Q: The target is a CbtA family toxin from a Morganella toxin–antitoxin system, possibly just one domain of it.

Target sequence: MNNTAVPASPAAVWQTQLTYLLQQHYGLTLNDTEFSDERVIEACLSRGMSLCEALNAFAEKYALVRTDRRNNGITEPSHSITATDILRARKATGLTVHRRTHTTSRYTSV

Starting nanobody: DVQLVESGGGLVQPGGSLRLSCAASESIFGRNAMAWYRQGPGEQRELVAVIFSGGRANYADSVKGRFTISRDNAKNMVYLLMSNLRPEDTAVYYCNRRGREPWGQGTQVTVSS

Structure prediction before any mutation:
Amino acid sequence: MNNTAVPASPAAVWQTQLTYLLQQHYGLTLNDTEFSDERVIEACLSRGMSLCEALNAFAEKYALVRTDRRNNGITEPSHSITATDILRARKATGLTVHRRTHTTSRYTSV
Amino acid sequence: DVQLVESGGGLVQPGGSLRLSCAASESIFGRNAMAWYRQGPGEQRELVAVIFSGGRANYADSVKGRFTISRDNAKNMVYLLMSNLRPEDTAVYYCNRRGREPWGQGTQVTVSS
């Protein structure tokens, strides 16, 4: 369905994934953040920031607490978005880009 | 045009309480995070509290446990209930969409014996 269309712009992809990640892990909307402005995202992209880095910077700035990490009752010190969270967001939004993911990586992270 | 109008400031003794109010246009308030900032004499504005569109709030360490931010989405209002006030809380208080222009006039809070 979504995979048959021309790929969305990088900023549009970010906004779709950020919308999912914010709601799923923090209970926030895109409009709660500066990422509702595409110019902010374009600046991040031109600096070579990953989506993960940009979202984690926002989460640190406002001391966000994840809403999905209380299952074991232990206070987990990290409330950061992980590479696994990013992969799940790509899958859930239908924005799976497989052709670029097989880079020469020894122990690279996303 | 739309405005941010802060009110409720005043002179209060240490240990006292004040409730600040902020009226914002729907275009500013909307589904945006809203925040209170303060600026003391010769200081830069600093974030005091933020309330997100869904009602969750975060606070600066210096006010945690003493201040409560809240919002009324039906009236496009943001509030800051300040309790156990200290002389260090003396500042002009501003309501804002997370540091974005334009700023209102602010409301002066003075904590003095």

What does the site look like?

A: It includes the target's helical Tyr26, Asn31, Asp32, Glu34, Ser36, Phe58 and Tyr62, with loop residues such as Leu28, Thr33, Ala63 and Leu64. Numbering runs sequentially along each chain, with no antibody scheme. All structures and binding changes here are computed, not observed.

Q: The first trial is Arg56→Phe in the binder's CDR2, where arginine hydrogen-bonds to the backbone of target Tyr26. Is predicted binding better or worse?

A: Neither; about the same, so the parent sequence stays. Phenylalanine rests against target Leu64, perhaps making up for the lost bond.

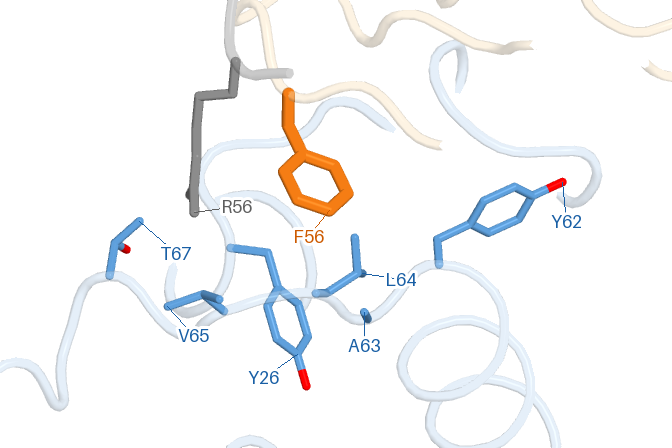
Arg56→Phe near target Tyr26 and Leu64, with the old side chain gray, the new one orange and target residues blue. Each close-up shows one of several predicted models, with close polar atoms joined by dashes; some don't hold up in repeat predictions, and the text doesn't count them.

Q: Binder Ala33, in CDR1, lies against target Asp32. Is Ala33→Val favourable or unfavourable?

A: Strongly unfavourable in the prediction, with no reliable placement on the target. There is probably too little room for a branched side chain.

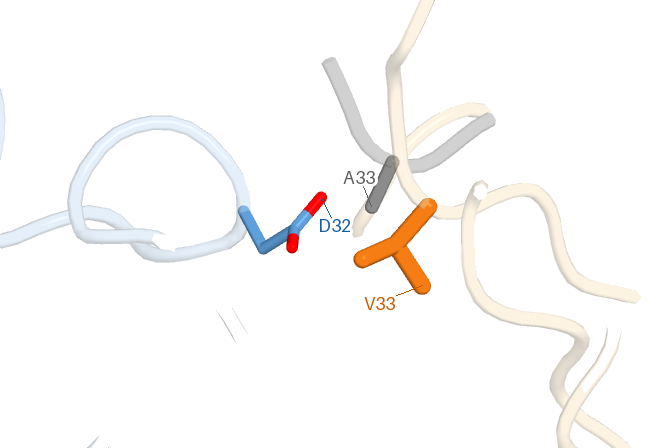
Ala33→Val beside target Asp32.

Q: CDR2's Phe52 contacts target Leu28, Asp32 and Leu64. How would binding shift with Ala33→Gln + Phe52→His?

A: It is predicted to weaken sharply, and the binding position becomes uncertain. Crowding at 33 or a more polar ring between the leucines could each be responsible.

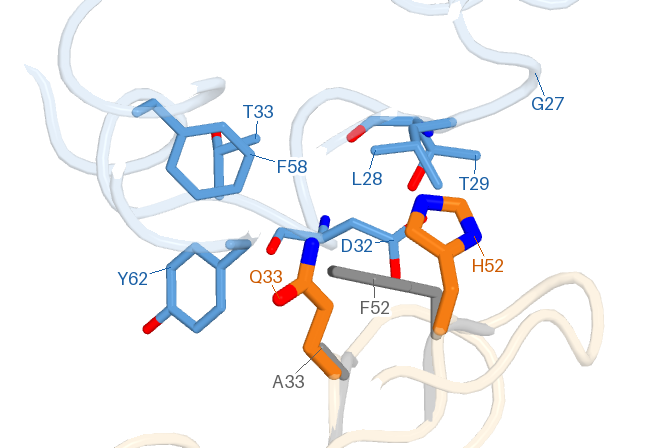
Ala33→Gln + Phe52→His with target Leu28, Asp32 and Thr33.

Q: In CDR2, Arg56 bonds to the target backbone at Tyr26, and Asn58 at Tyr62 and Ala63. Would Arg56→Lys + Asn58→Arg be a gain or a loss?

A: A large predicted gain, and this becomes the parent sequence. Lys56 keeps the Tyr26 bond. Arg58 gives up the Tyr62 bond but keeps the one to Ala63 and lies along target Ala63 and Val65. That added surface may help, though the mutations come as a pair.

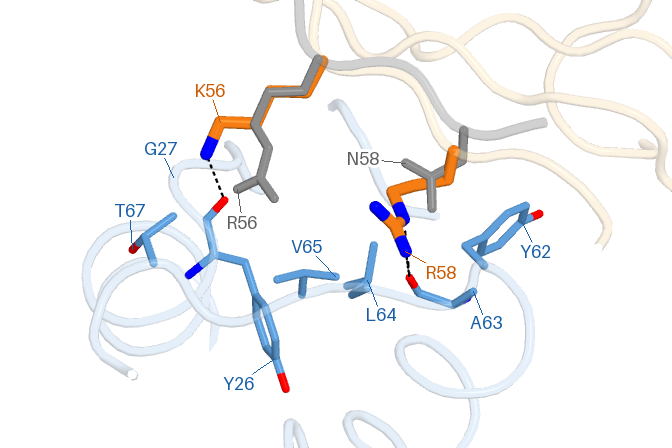
Arg56→Lys + Asn58→Arg with target Tyr26, Ala63 and Val65.

Q: Binder Asn32 grazes target Asn31 and Asp32, Phe52 sits among Leu28, Asp32, Tyr62 and Leu64, and Ser53 hydrogen-bonds to Asp32. Does Asn32→Gly + Phe52→Tyr + Ser53→Asp outperform the parent sequence?

A: No, it is predicted to fall far short, with no dependable complex. Asp53 would put a negative charge beside target Asp32, one plausible cause among the three.

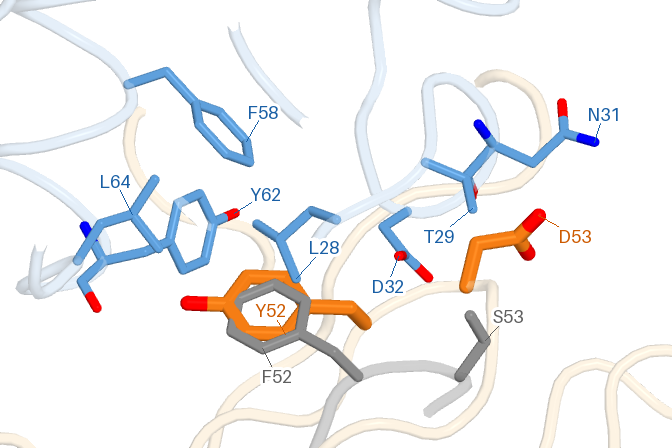
Phe52→Tyr + Ser53→Asp, two of this trial's mutations, near target Leu28, Asp32 and Leu64.

Q: Does Phe52→Tyr + Lys56→Gly, changing the ring by target Leu28 and the side chain bonded to Tyr26, make a weaker binder?

A: Yes, much weaker in the prediction, and its placement is unclear. Glycine cannot make lysine's bond, and tyrosine's hydroxyl may fit poorly among the leucines.

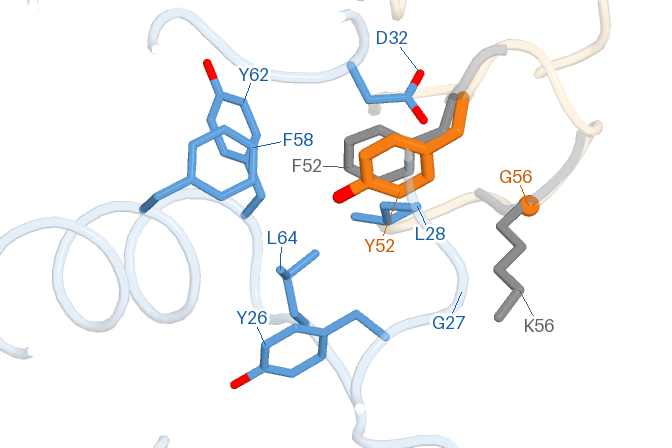
Phe52→Tyr + Lys56→Gly with target Tyr26, Leu28 and Leu64.

Q: Binder Asn32 and Ala33 sit by target Asp32. CDR3's Arg98 forms a salt bridge with Glu34, bonds to Thr33's backbone and touches Asp32 and Tyr62. Would Asn32→His + Ala33→Gly + Arg98→Val bind better or worse?

A: Better, as modelled, and it is the new parent sequence. His32 rests on target Asn31 and bonds to its backbone, while Gly33's backbone bonds to Asn31 and Asp32. Val98 nestles against target Thr33, Phe58 and Tyr62, and the binder's framework Tyr37 gains a hydrogen bond to Tyr62. A closer fit seems to outweigh the lost salt bridge, but no single mutation can take the credit.

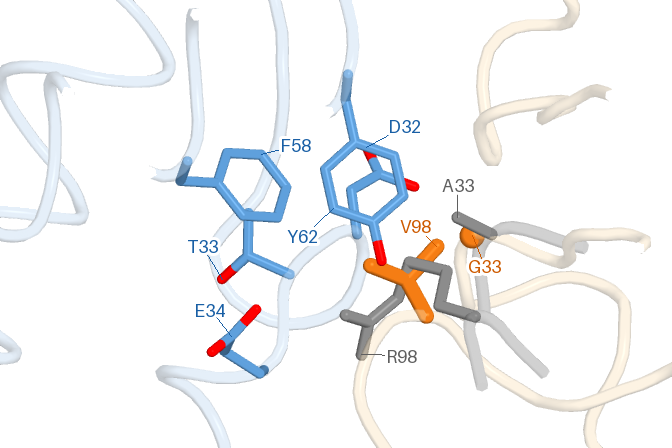
Ala33→Gly + Arg98→Val, two of this trial's mutations, with target Asp32, Thr33, Phe58 and Tyr62.

Q: Is Phe52→Tyr + Val98→Thr favourable, with Phe52 against target Leu28 and Leu64 and Val98 against Phe58 and Tyr62?

A: It is predicted to be very unfavourable, with no trustworthy arrangement. Each mutation adds a hydroxyl to a largely nonpolar contact, where burying it may be costly.

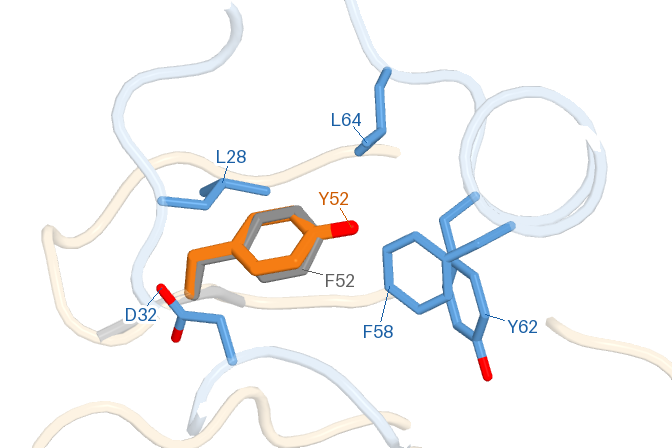
Phe52→Tyr, one of this trial's mutations, among target Leu28, Asp32 and Leu64.

Q: Binder Arg58 bonds to the backbone of target Ala63. How would Arg58→Leu shift binding?

A: A steep weakening is expected. Leucine only brushes target Tyr62, Ala63 and Leu64, suggesting that this position needs a side chain able to donate a hydrogen bond.

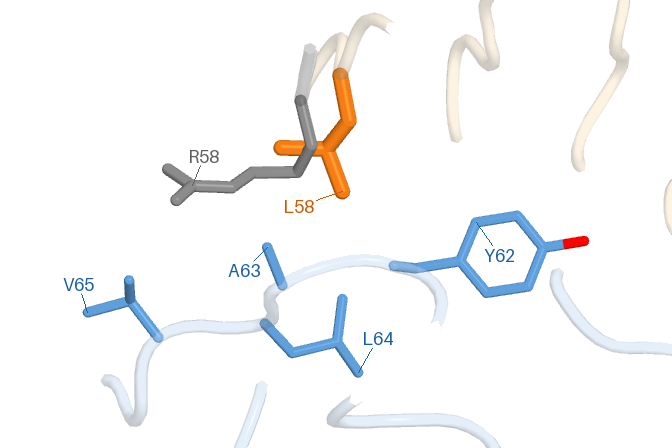
Arg58→Leu beside target Tyr62, Ala63 and Leu64.

Q: CDR1's Arg31 skims target Thr29, Asn31 and Asp32, and Lys56 bonds to Tyr26. Is Arg31→Leu + Lys56→Arg a gain or a loss?

A: Neither one in the prediction, so the parent sequence stands. Leu31 stays peripheral, and Arg56 bonds to the backbones of target Tyr26 and Gly27. Lysine and arginine look interchangeable here, hinting that Arg58 drove the earlier paired gain.

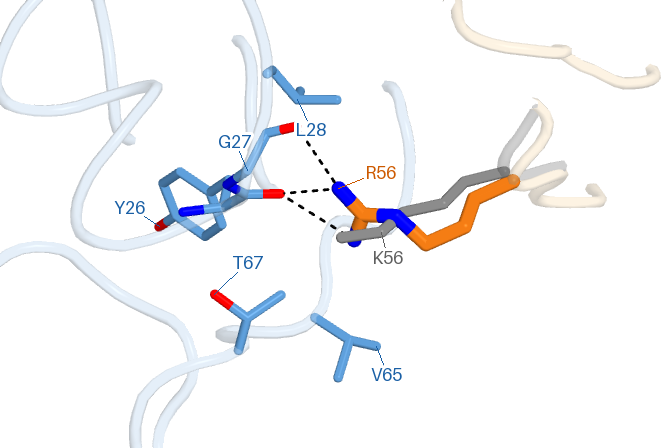
Lys56→Arg, one of this trial's mutations, near target Tyr26 and Gly27.

Q: Binder Phe52 and Val98 make their nonpolar contacts, while CDR3's Arg100 bonds to target Ser36 and touches Asp37. Does Phe52→Asn + Val98→Ile + Arg100→Ala outperform the parent sequence?

A: No, it is computed to do far worse, without a clear binding position. Losing the ring, enlarging residue 98 and removing the Ser36 bond could all contribute.

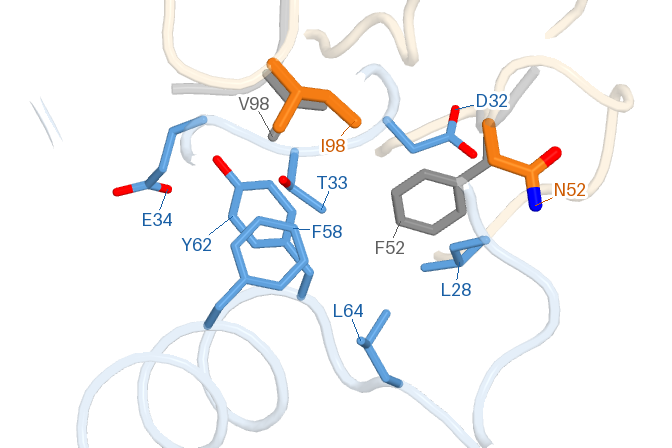
Phe52→Asn + Val98→Ile, two of this trial's mutations, with target Leu28, Phe58, Tyr62 and Leu64.

Q: Does Phe52→Leu alone, against target Leu28, Asp32 and Leu64, weaken the binder?

A: Yes, greatly, according to the prediction, and no convincing complex emerges. Hydrophobicity is apparently not enough; the ring's size and flat shape probably matter.

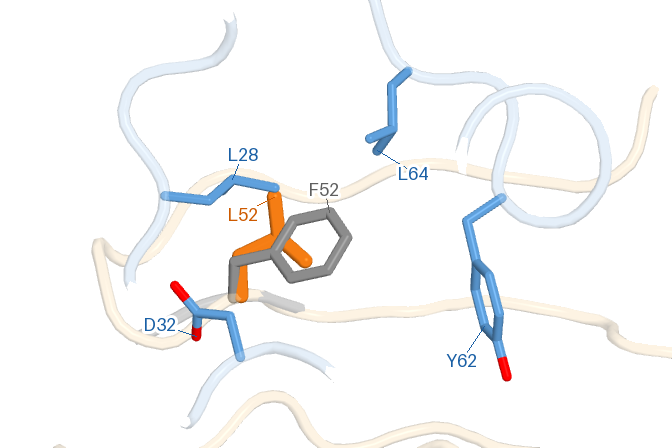
Phe52→Leu among target Leu28, Asp32 and Leu64.

Q: CDR1's Gly30 has no consistent contact with the target. Would Gly30→Arg bind better or worse?

A: Better in the prediction, so it joins the parent sequence. Arg30 makes no lasting contact either, and binder His32 loses its bond to target Asn31. The contacts do not explain this gain.

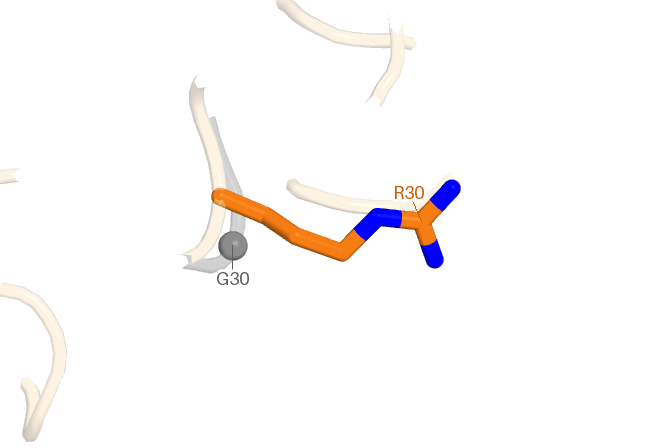
Gly30→Arg, with no target residue close enough to be drawn.

Q: Binder Ser53 bonds to target Asp32 through both backbone and side chain. Is Ser53→Tyr favourable or unfavourable?

A: Heavily unfavourable, as computed. Tyrosine only grazes target Asn31 and Asp32, and both bonds disappear. Its hydroxyl probably sits too far out to replace serine's.

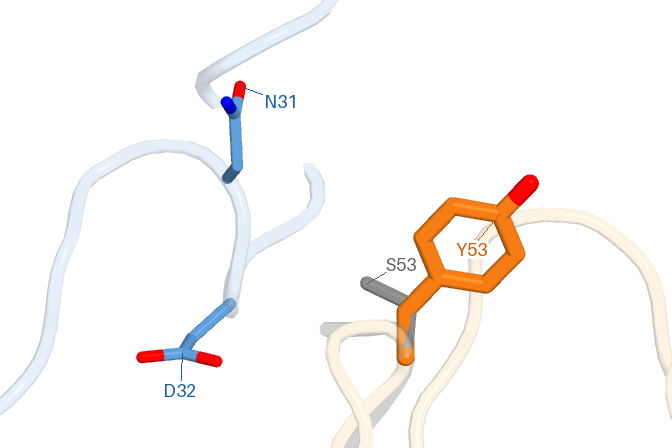
Ser53→Tyr near target Asn31 and Asp32.

Q: Binder Val98 touches target Thr33, Phe58 and Tyr62, and Arg100 bonds to Ser36. How would Val98→Trp + Arg100→Asn shift binding?

A: It is expected to weaken greatly, leaving the placement in doubt. Tryptophan may overfill valine's space, and asparagine may not reach Ser36.

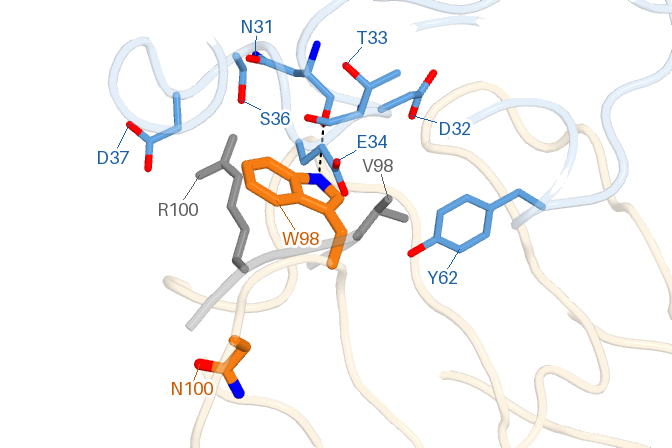
Val98→Trp + Arg100→Asn with target Thr33, Ser36 and Tyr62.

Q: With Ser53 bonded to target Asp32 and Arg58 to Ala63, is Ser53→Val + Arg58→Gly a gain or a loss?

A: A large predicted loss. Val53 touches Asp32 and keeps the backbone bond but has no hydroxyl, while Gly58 loses steady contact. Either missing bond could matter.

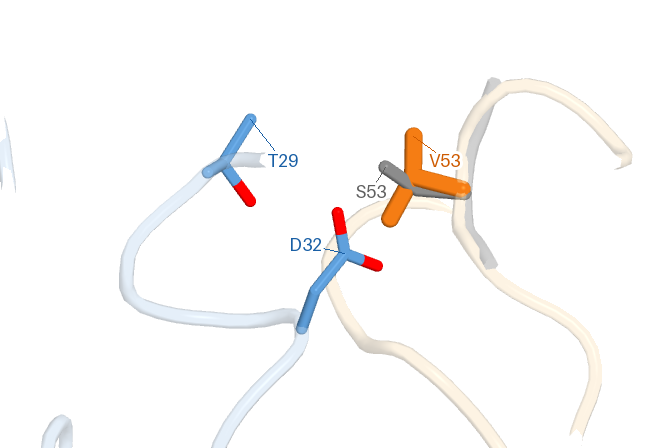
Ser53→Val, one of this trial's mutations, near target Thr29 and Asp32.

Q: Does Phe52→Val, at the contact with target Leu28, Asp32 and Leu64, outperform the parent sequence?

A: No, predicted binding is far poorer, with no settled position. Valine likely leaves much of the ring's space empty.

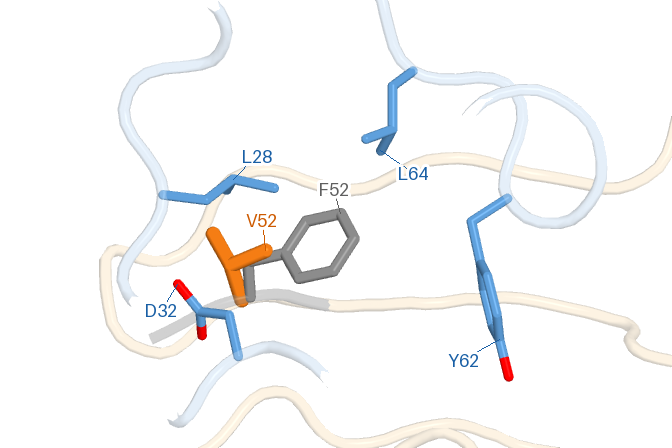
Phe52→Val among target Leu28, Asp32 and Leu64.

Q: Binder Arg31 brushes the target around Asn31, CDR2's Val50 touches Tyr62, and Phe52 meets Leu28 and Leu64. Does Arg31→Pro + Val50→Phe + Phe52→Leu make a weaker binder?

A: Yes, far weaker as modelled, and it cannot be placed reliably. Leu52 was already damaging alone, so this says little about the other two.

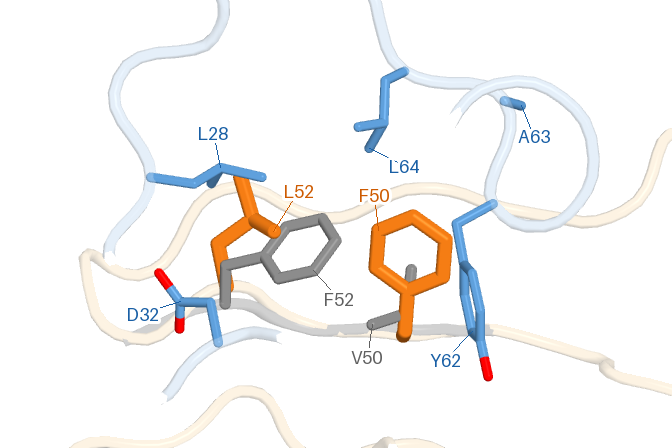
Val50→Phe + Phe52→Leu, two of this trial's mutations, with target Leu28, Tyr62 and Leu64.

Q: Which design is best overall?

A: The one carrying Gly30→Arg + Asn32→His + Ala33→Gly + Arg56→Lys + Asn58→Arg + Arg98→Val. It is predicted to bind far better than the start, with a confidently modelled interface.

Final sequence: DVQLVESGGGLVQPGGSLRLSCAASESIFRRHGMAWYRQGPGEQRELVAVIFSGGKARYADSVKGRFTISRDNAKNMVYLLMSNLRPEDTAVYYCNRVGREPWGQGTQVTVSS

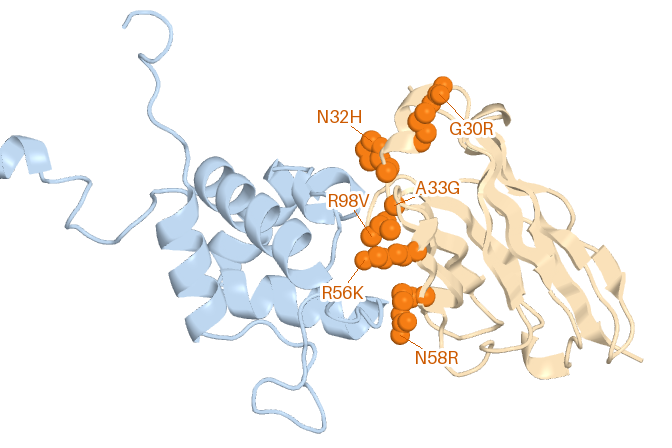
The final complex, with the target pale blue, the binder pale orange and side chains that differ from the start as orange spheres.

Q: What does this target want from a binder?

A: The predictions favor phenylalanine at binder position 52, against target Leu28 and Leu64, and small residues facing target Asp32: Gly33 and a hydrogen-bonding Ser53. They favor Arg58 reaching the backbone of target Ala63, while position 56 accepts lysine or arginine, and phenylalanine in the starting design.

Binder Tyr37, Leu47, Val50 and Val98 gather around target Tyr62, His32 meets Asn31, and Arg100 bonds to Ser36, though none is tested alone. Arg30 is favored for reasons that remain unclear.

The predictions argue against replacing Phe52, adding bulk at 33 or 53, or losing the hydrogen-bond donor at 58. Polar or larger replacements for Val98 also look risky, although they appear only alongside other mutations.